Mutations at the interface of a minibinder and a putative zinc ribbon protein

The target was a putative zinc ribbon domain-containing protein, or possibly one domain of it, with this sequence: MKICQSCGMPLDKDPNKGGTNMDNSKSEKFCSFCFTKGKFHDEGINLHEKIEKNIKIAVEKLGISELKAREMAENILPSLERWKA

The binder was a three-helix minibinder of 63 residues, with this starting sequence: SMEERAIRYASEMADDPNASLRFKELAIFFFIDGIDYFESQGSDPKLIERLIKAVQRIAKKVN

A model of the two together, with the target as the first chain:
């Protein structure tokens, strides 16, 4: 199963079946919430910033404990190609 | 709309008895990206709130 290399979501679960490359073809690596026309929607963010942002939203908007949110972010994000540099 | 499709998918995920705990965790981060993106684009606040509520139902199962 192919997963989004920016957020970890399986690409066949993306309602749009992937993001879009510069030429409008479907990305095989990144989902539609992350990637449009060959660019990330949050271009310029680093891994630490992404982890903290995801934790903040999970805690403040979704009611997930900070410990659980950090565990999820640190288990999911560092292994993805976008964040490995 | 992209927002309405996201809401529908989040609701289906919250109600899916076959989705594993790990998959729900991954889905939460997918929807967090969606929420952040929709807010940055100035999407309809009512749609964003509906998405947040649907994702909260998923979050209850992982907490």
């Amino acid at each position: 199963m192919k997963i989004c290399q920016s957020c970890g979501m399986p690409l066949d679960k993306d309602p749009n079946k992937g993001g879009t490359n510069m030429d409008n073809s479907k990305s095989e690596k990144f989902c539609s919430f992350c990637f449009t026309k060959g660019k990330f929607h949050d271009e310029g963010i680093n891994l630490h910033e992404k982890i903290e942002k995801n934790i903040k939203i999970a805690v403040e908007k979704l009611g997930i404990s900070e410990l659980k949110a950090r565990e999820m972010a640190e288990n999911i994000l560092p292994s993805l190609e976008r964040w490995k540099a | 709309s992209m927002e309405e499709r996201a809401i529908r998918y989040a609701s289906e995920m919250a109600d899916d008895p076959n989705a594993s705990l790990r998959f729900k965790e991954l889905a939460i981060f997918f929807f967090i990206d969606g929420i952040d993106y929709f807010e940055s684009q100035g999407s309809d606040p009512k749609l964003i709130e509906r998405l947040i509520k649907a994702v909260q139902r998923i979050a209850k199962k992982v907490n």

The site on the target combined loop residues, including M9, P10, P15, F33 and I64, with a helical surface carrying nonpolar I57, L62, M72, I76 and L77 and the lysines K50, K53, K61 and K68. All structures and outcomes here were computed, and none was measured. Each design was made from, and compared with, the best design up to that point, called the baseline.

The first design carried M13V in binder helix 1, where the methionine had only grazed target M9. The mutation was predicted to boost binding greatly and was carried forward. The valine made no stable target contact, but binder Y9 gained a hydrogen bond to the backbone of target K13. The benefit may therefore have been indirect, with the shorter side chain letting helix 1 settle against the target.

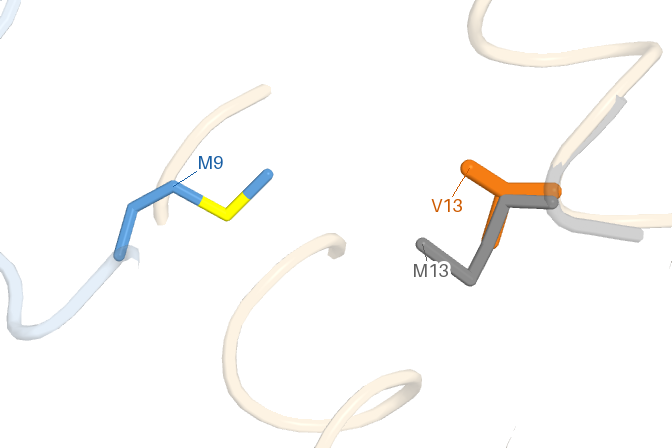
Binder mutation M13V beside target M9, with the old side chain in gray, the new one in orange and the target residue in blue. Only one of the repeated predictions is pictured each time, with dashes for its possible hydrogen bonds; the text goes by what most predictions agree on, which may be fewer bonds.

In M2K+A59F+N63F, the helix 1 methionine had rested on target S32 and F33, and the helix 3 alanine on target I64. The terminal asparagine had touched I64 too and hydrogen-bonded to the target backbone at G63 and S65. The design ranked far worse and was dropped. Binder F59 reached target G63 and I64, but K2 only brushed the target and F63 had no lasting contact. Lost packing, lost hydrogen bonds or added bulk could each have been responsible.

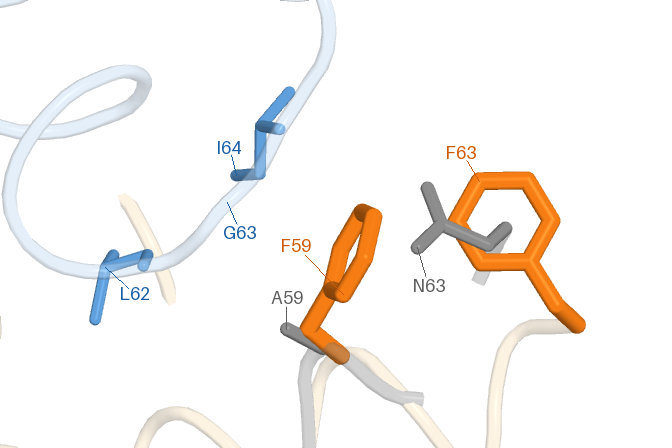
N63F and A59F with target L62, G63 and I64, the old binder superimposed on the new pose.

E25Q replaced a helix 2 glutamate that had formed a salt bridge with target K68 and lain against M72. It was predicted to be tolerated, without gain, so the baseline stood. The glutamine kept the M72 contact and lost the salt bridge, suggesting that this charge pair contributed little.

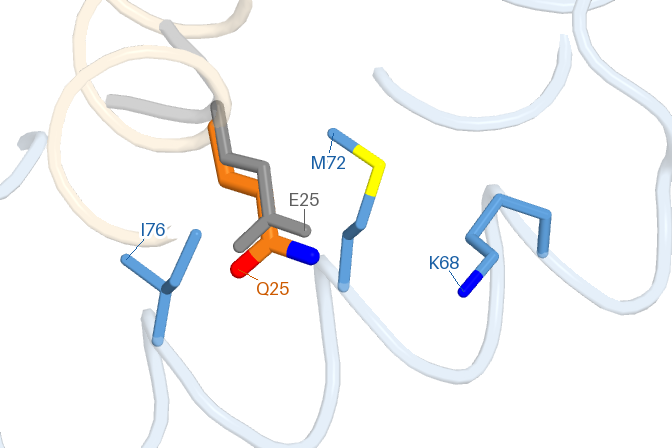
E25Q with target K68, M72 and I76.

L26H+F30T+A59L altered helices 2 and 3. Binder L26 had contacted target G8 and I76, F30 had covered target C7, M9, D14, P15, C31 and F33, and A59 had met target I64. The combination was predicted to impair binding severely and was discarded. Binder H26 retained only I76, T30 covered less surface but hydrogen-bonded to the M9 backbone, and L59 stayed on I64. Binder Y9 also lost its hold on target K13 and P15. A polar histidine on a nonpolar patch was one plausible cause, but no mutation was isolated.

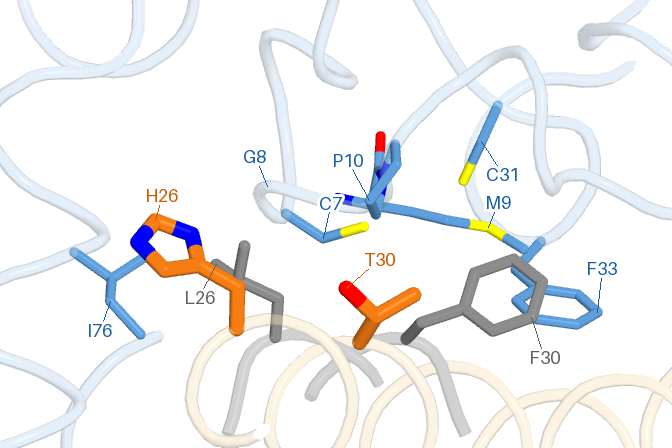
F30T and L26H with target C7, G8, M9, P10, C31, F33 and I76.

F23V+E25A+F29M lay entirely in helix 2. Binder F23 had leaned on target M9, P10 and K13, E25 had engaged target K68 and M72, and F29 had sat among target N54, M72, A73, I76 and L77. The design was predicted to improve binding and became the baseline. Binder V23 had no persistent contact, A25 kept M72, and M29 lay against M72, A73 and I76, while binder F30 newly reached target P10. Smaller or more flexible side chains may have let the helix seat better, although their separate effects were unresolved in this design.

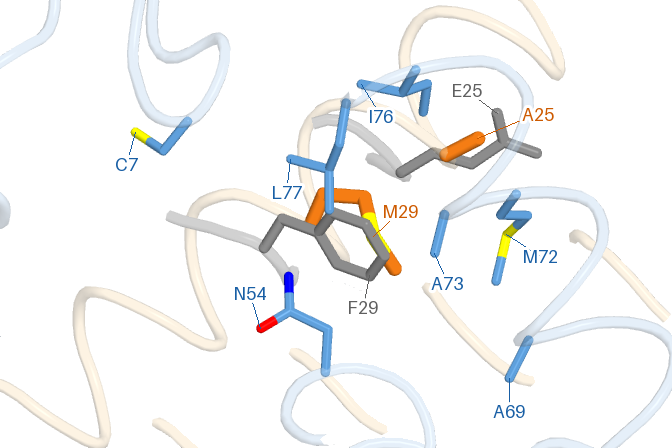
F29M and E25A with target C7, N54, A69, M72, A73, I76 and L77.

M29F restored the aromatic ring where the binder's methionine had touched target M72, A73 and I76. It was computed to be strongly unfavorable, and methionine was retained. The ring contacted target N54, M72 and A73 but not I76, and the salt bridge from binder E39 to target K61 disappeared. In this background, a flexible side chain apparently fitted the patch better than a rigid ring.

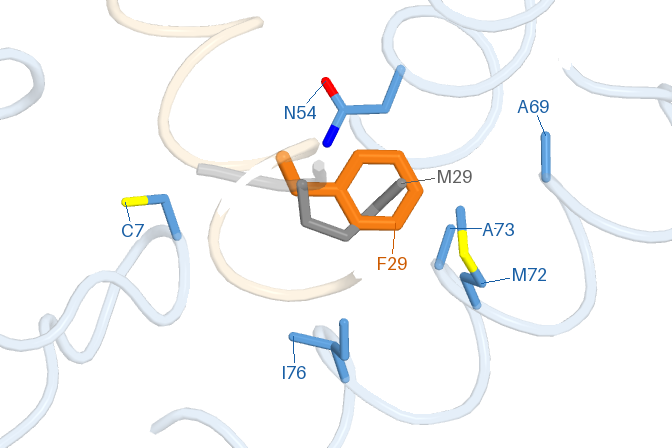
M29F with target C7, N54, A69, M72, A73 and I76.

A6G removed a helix 1 methyl group that had been in light contact with target P15 and F33. The mutation was predicted to diminish binding sharply and was not kept. The glycine held no steady contact, and binder R5 lost its hydrogen bond to the backbone of target P15. Because glycine favors helices much less than alanine does, a less stable helix 1 was a likely explanation.

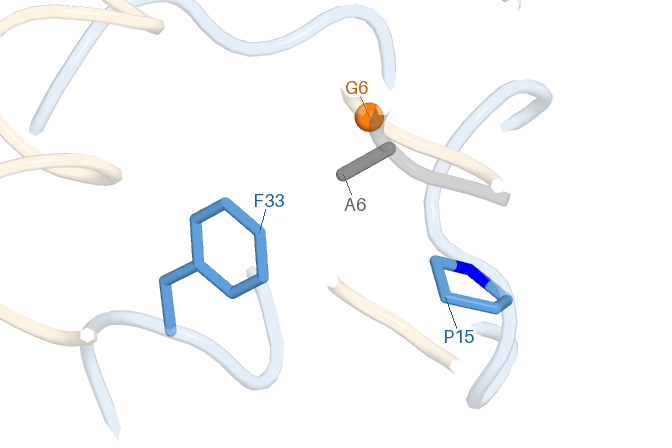
A6G with target P15 and F33.

F38D put an aspartate in helix 2 where the phenylalanine had rested against target F33. It was predicted to be highly damaging, leaving the baseline unchanged. The aspartate did not engage the target, and binder D33 lost contact with target C34. A short, charged side chain was presumably a poor substitute for packing between aromatic rings.

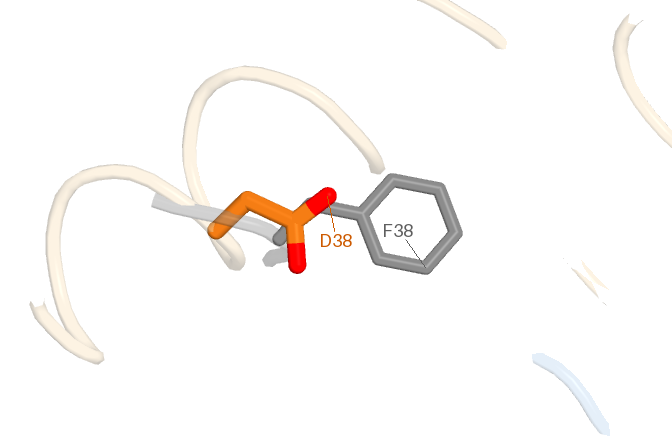
F38D with the old binder overlaid on the new pose and no target residue near enough to be drawn.

F30G removed the helix 2 side chain that, in this baseline, had lain across target C7, G8, M9 and P10. The design ranked better and became the new baseline. The glycine only skimmed target C7, M9 and F33, but binder M2 regained target S32 and F33, and binder R5 recovered a hydrogen bond to target N16. Despite its own contacts, the ring may have kept helix 1 from fitting closely against the target loops.

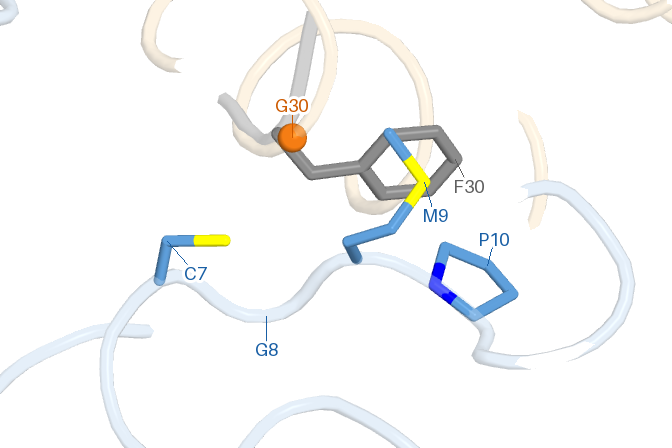
F30G with target C7, G8, M9 and P10.

V55K changed a helix 3 valine that had contacted target L62. It was predicted to impair binding greatly and was set aside. The lysine still reached L62, but contacts shifted elsewhere, and binder Y9 lost a hydrogen bond to target K17. A positive charge was probably ill suited to a position beside nonpolar L62 and its positively charged neighbor K61.

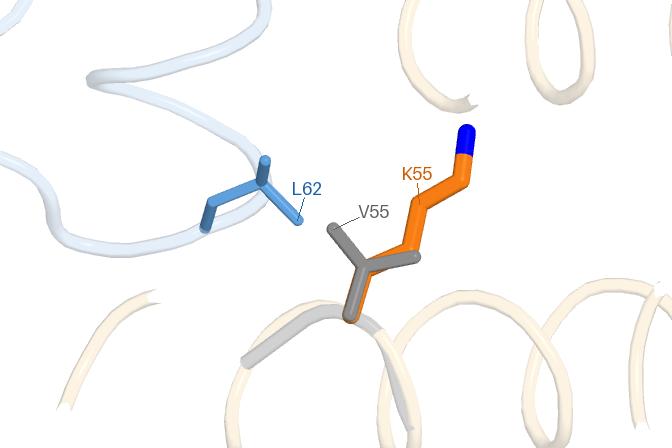
V55K with target L62.

A25E returned glutamate to the helix 2 position where alanine had touched target M72. The change was computed to be neutral, and alanine stayed. The glutamate kept M72 and re-formed the salt bridge with target K68. As with E25Q, the bridge seemed dispensable, perhaps because pairing the charges barely repaid the cost of drawing them away from water.

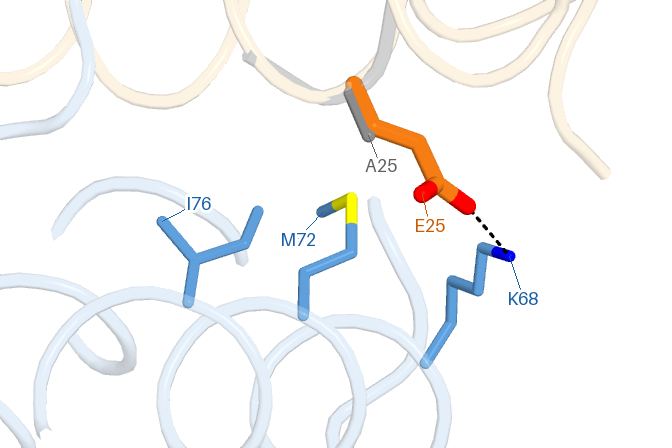
A25E with target K68, M72 and I76.

A25S+A27L+N63H involved helix 2 and the binder's C terminus. Binder A25 had rested on target M72, A27 had just reached target M9 and P10, and N63 had grazed target K68. The design ranked level with the baseline and was not adopted. Binder L27 packed against target M9, P10 and K13, while S25 and H63 behaved like their predecessors. Helix 1 lost contacts with target K13, P15 and K17, which may have offset the leucine's added packing.

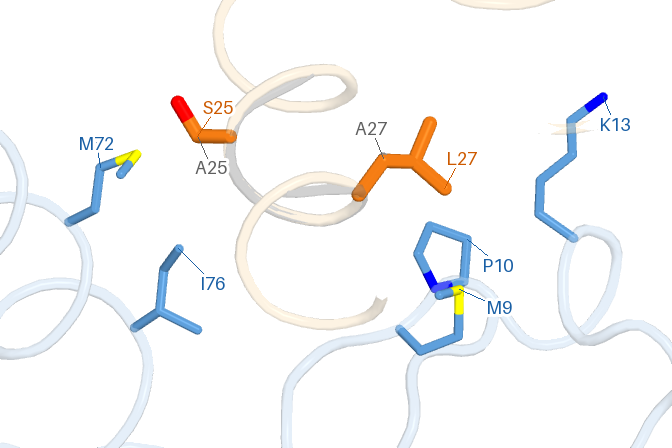
A27L and A25S with target M9, P10, K13, M72 and I76.

M29F was then made in the baseline containing G30, where the methionine had contacted target N54, M72, A73 and L77. It was predicted to be tolerated but offered no advantage, so methionine remained. The ring kept those contacts and added target I76. The background in which this mutation had been strongly unfavorable differed only at binder position 30, suggesting that removal of the neighboring ring gave the helix freedom to accommodate F29.

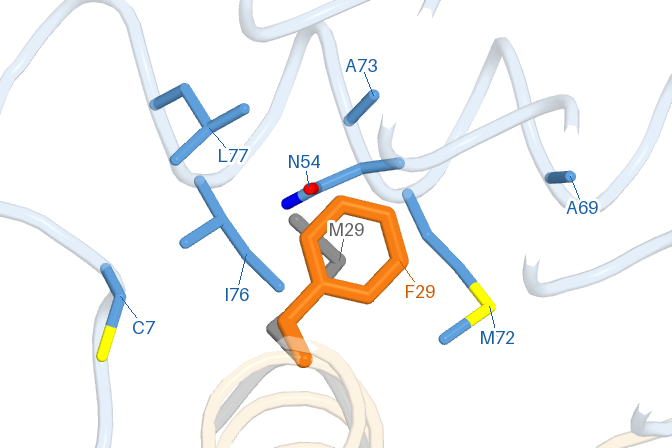
M29F with target C7, N54, A69, M72, A73, I76 and L77.

V23F reinstated the starting residue in helix 2, where the valine had come to touch target M1. Predicted binding was essentially unchanged, and the baseline was kept. The ring contacted target M1, P10 and K13, and binder E12 gained a salt bridge with K13. These added contacts did not explain the lack of benefit.

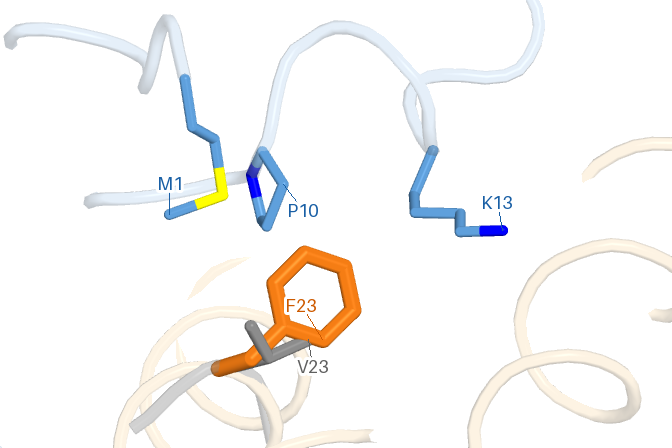
V23F with target M1, P10 and K13.

Y9I+A25M+M29V spanned helices 1 and 2. Binder Y9 had lain along target K13, D14, P15 and K17, hydrogen-bonding to K17, while A25 had touched target M72, and M29 target N54, M72, A73 and L77. The set was computed to be neutral and was not carried forward. Binder I9 kept only K13, and M25 stayed on M72. Binder V29 met target M72, I76 and L77, and its backbone hydrogen-bonded to N54. Either the tyrosine's wider contacts mattered little or the other mutations compensated.

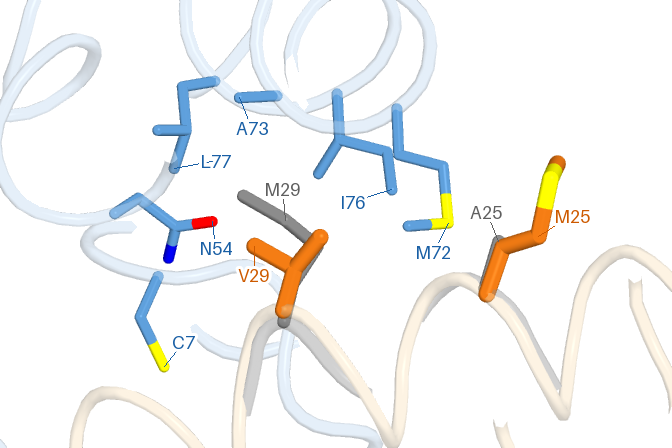
M29V and A25M with target C7, N54, M72, A73, I76 and L77.

Y9E+M29L+D36T replaced the same tyrosine and methionine, along with a helix 2 aspartate that had formed a salt bridge with target K53 and touched I57. The design ranked about the same, and the baseline stood. Binder E9 contacted target K13 and formed a salt bridge with K17, L29 met target A73 and I76, and T36 only brushed K53 and I57. One charge pair may have made up for the other, with leucine preserving nonpolar packing.

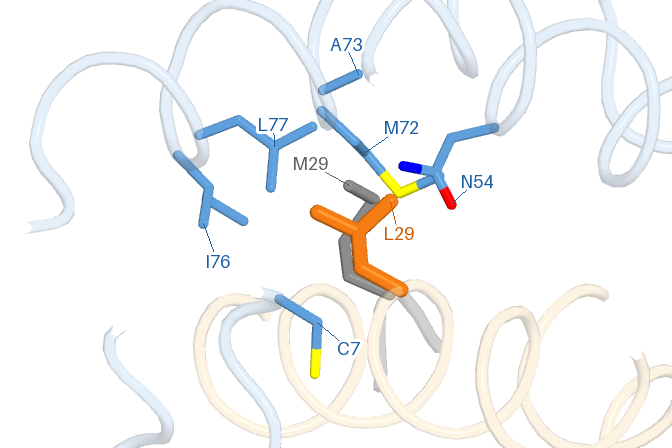
M29L with target C7, N54, M72, A73, I76 and L77.

I28R exchanged a helix 2 isoleucine that had rested on target M72. It was predicted to be tolerated, with no gain, and was not retained. The arginine lay against target I64 instead, and its long aliphatic stem may have supplied comparable packing while the charged tip stayed in water.

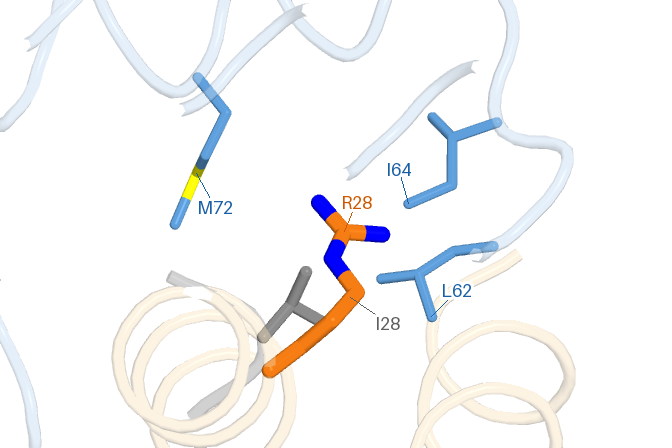
I28R with target L62, I64 and M72.

The best design overall carried M13V+F23V+E25A+F29M+F30G. It ranked far better than the start, and its interface was predicted with confidence. Its sequence was: SMEERAIRYASEVADDPNASLRVKALAIMGFIDGIDYFESQGSDPKLIERLIKAVQRIAKKVN

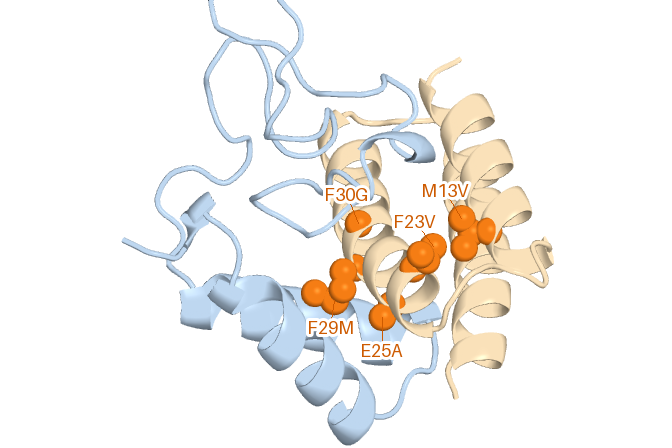
The whole final complex, with the target in pale blue, the binder in pale orange and the side chains that differ from the start as orange spheres.

Taken together, the predictions favored a binder whose helix 2 laid nonpolar side chains across the target: L26 on target G8, P10 and I76, M29 on target M72, A73 and L77, I32 on target I57, A58 and L62, and F38 on target F33. Helix 3 added V55 against target L62 and A59 against target I64, while binder M2, R5 and Y9 engaged the target loop around P15. Single mutations supported an aromatic residue at binder position 38, a nonpolar one at 55 and a helix-forming one at 6, each against just one alternative. The binder's acidic D33, D36 and E39 paired with target K50, K53 and K61, respectively, although none was tested alone.

The predictions also favored limited bulk near target M9, with valine over methionine at binder position 13 and glycine over phenylalanine at 30. With G30 present, position 29 accepted several nonpolar side chains, and positions 23, 25 and 28 tolerated the replacements tried. The binder features predicted to be damaging were glycine at 6, aspartate at 38, lysine at 55, and phenylalanines at both 29 and 30. Larger residues at 59, lysine at 2, histidine at 26, threonine at 30 and phenylalanine at 63 remained suspect, having appeared only in combinations computed to be unfavorable.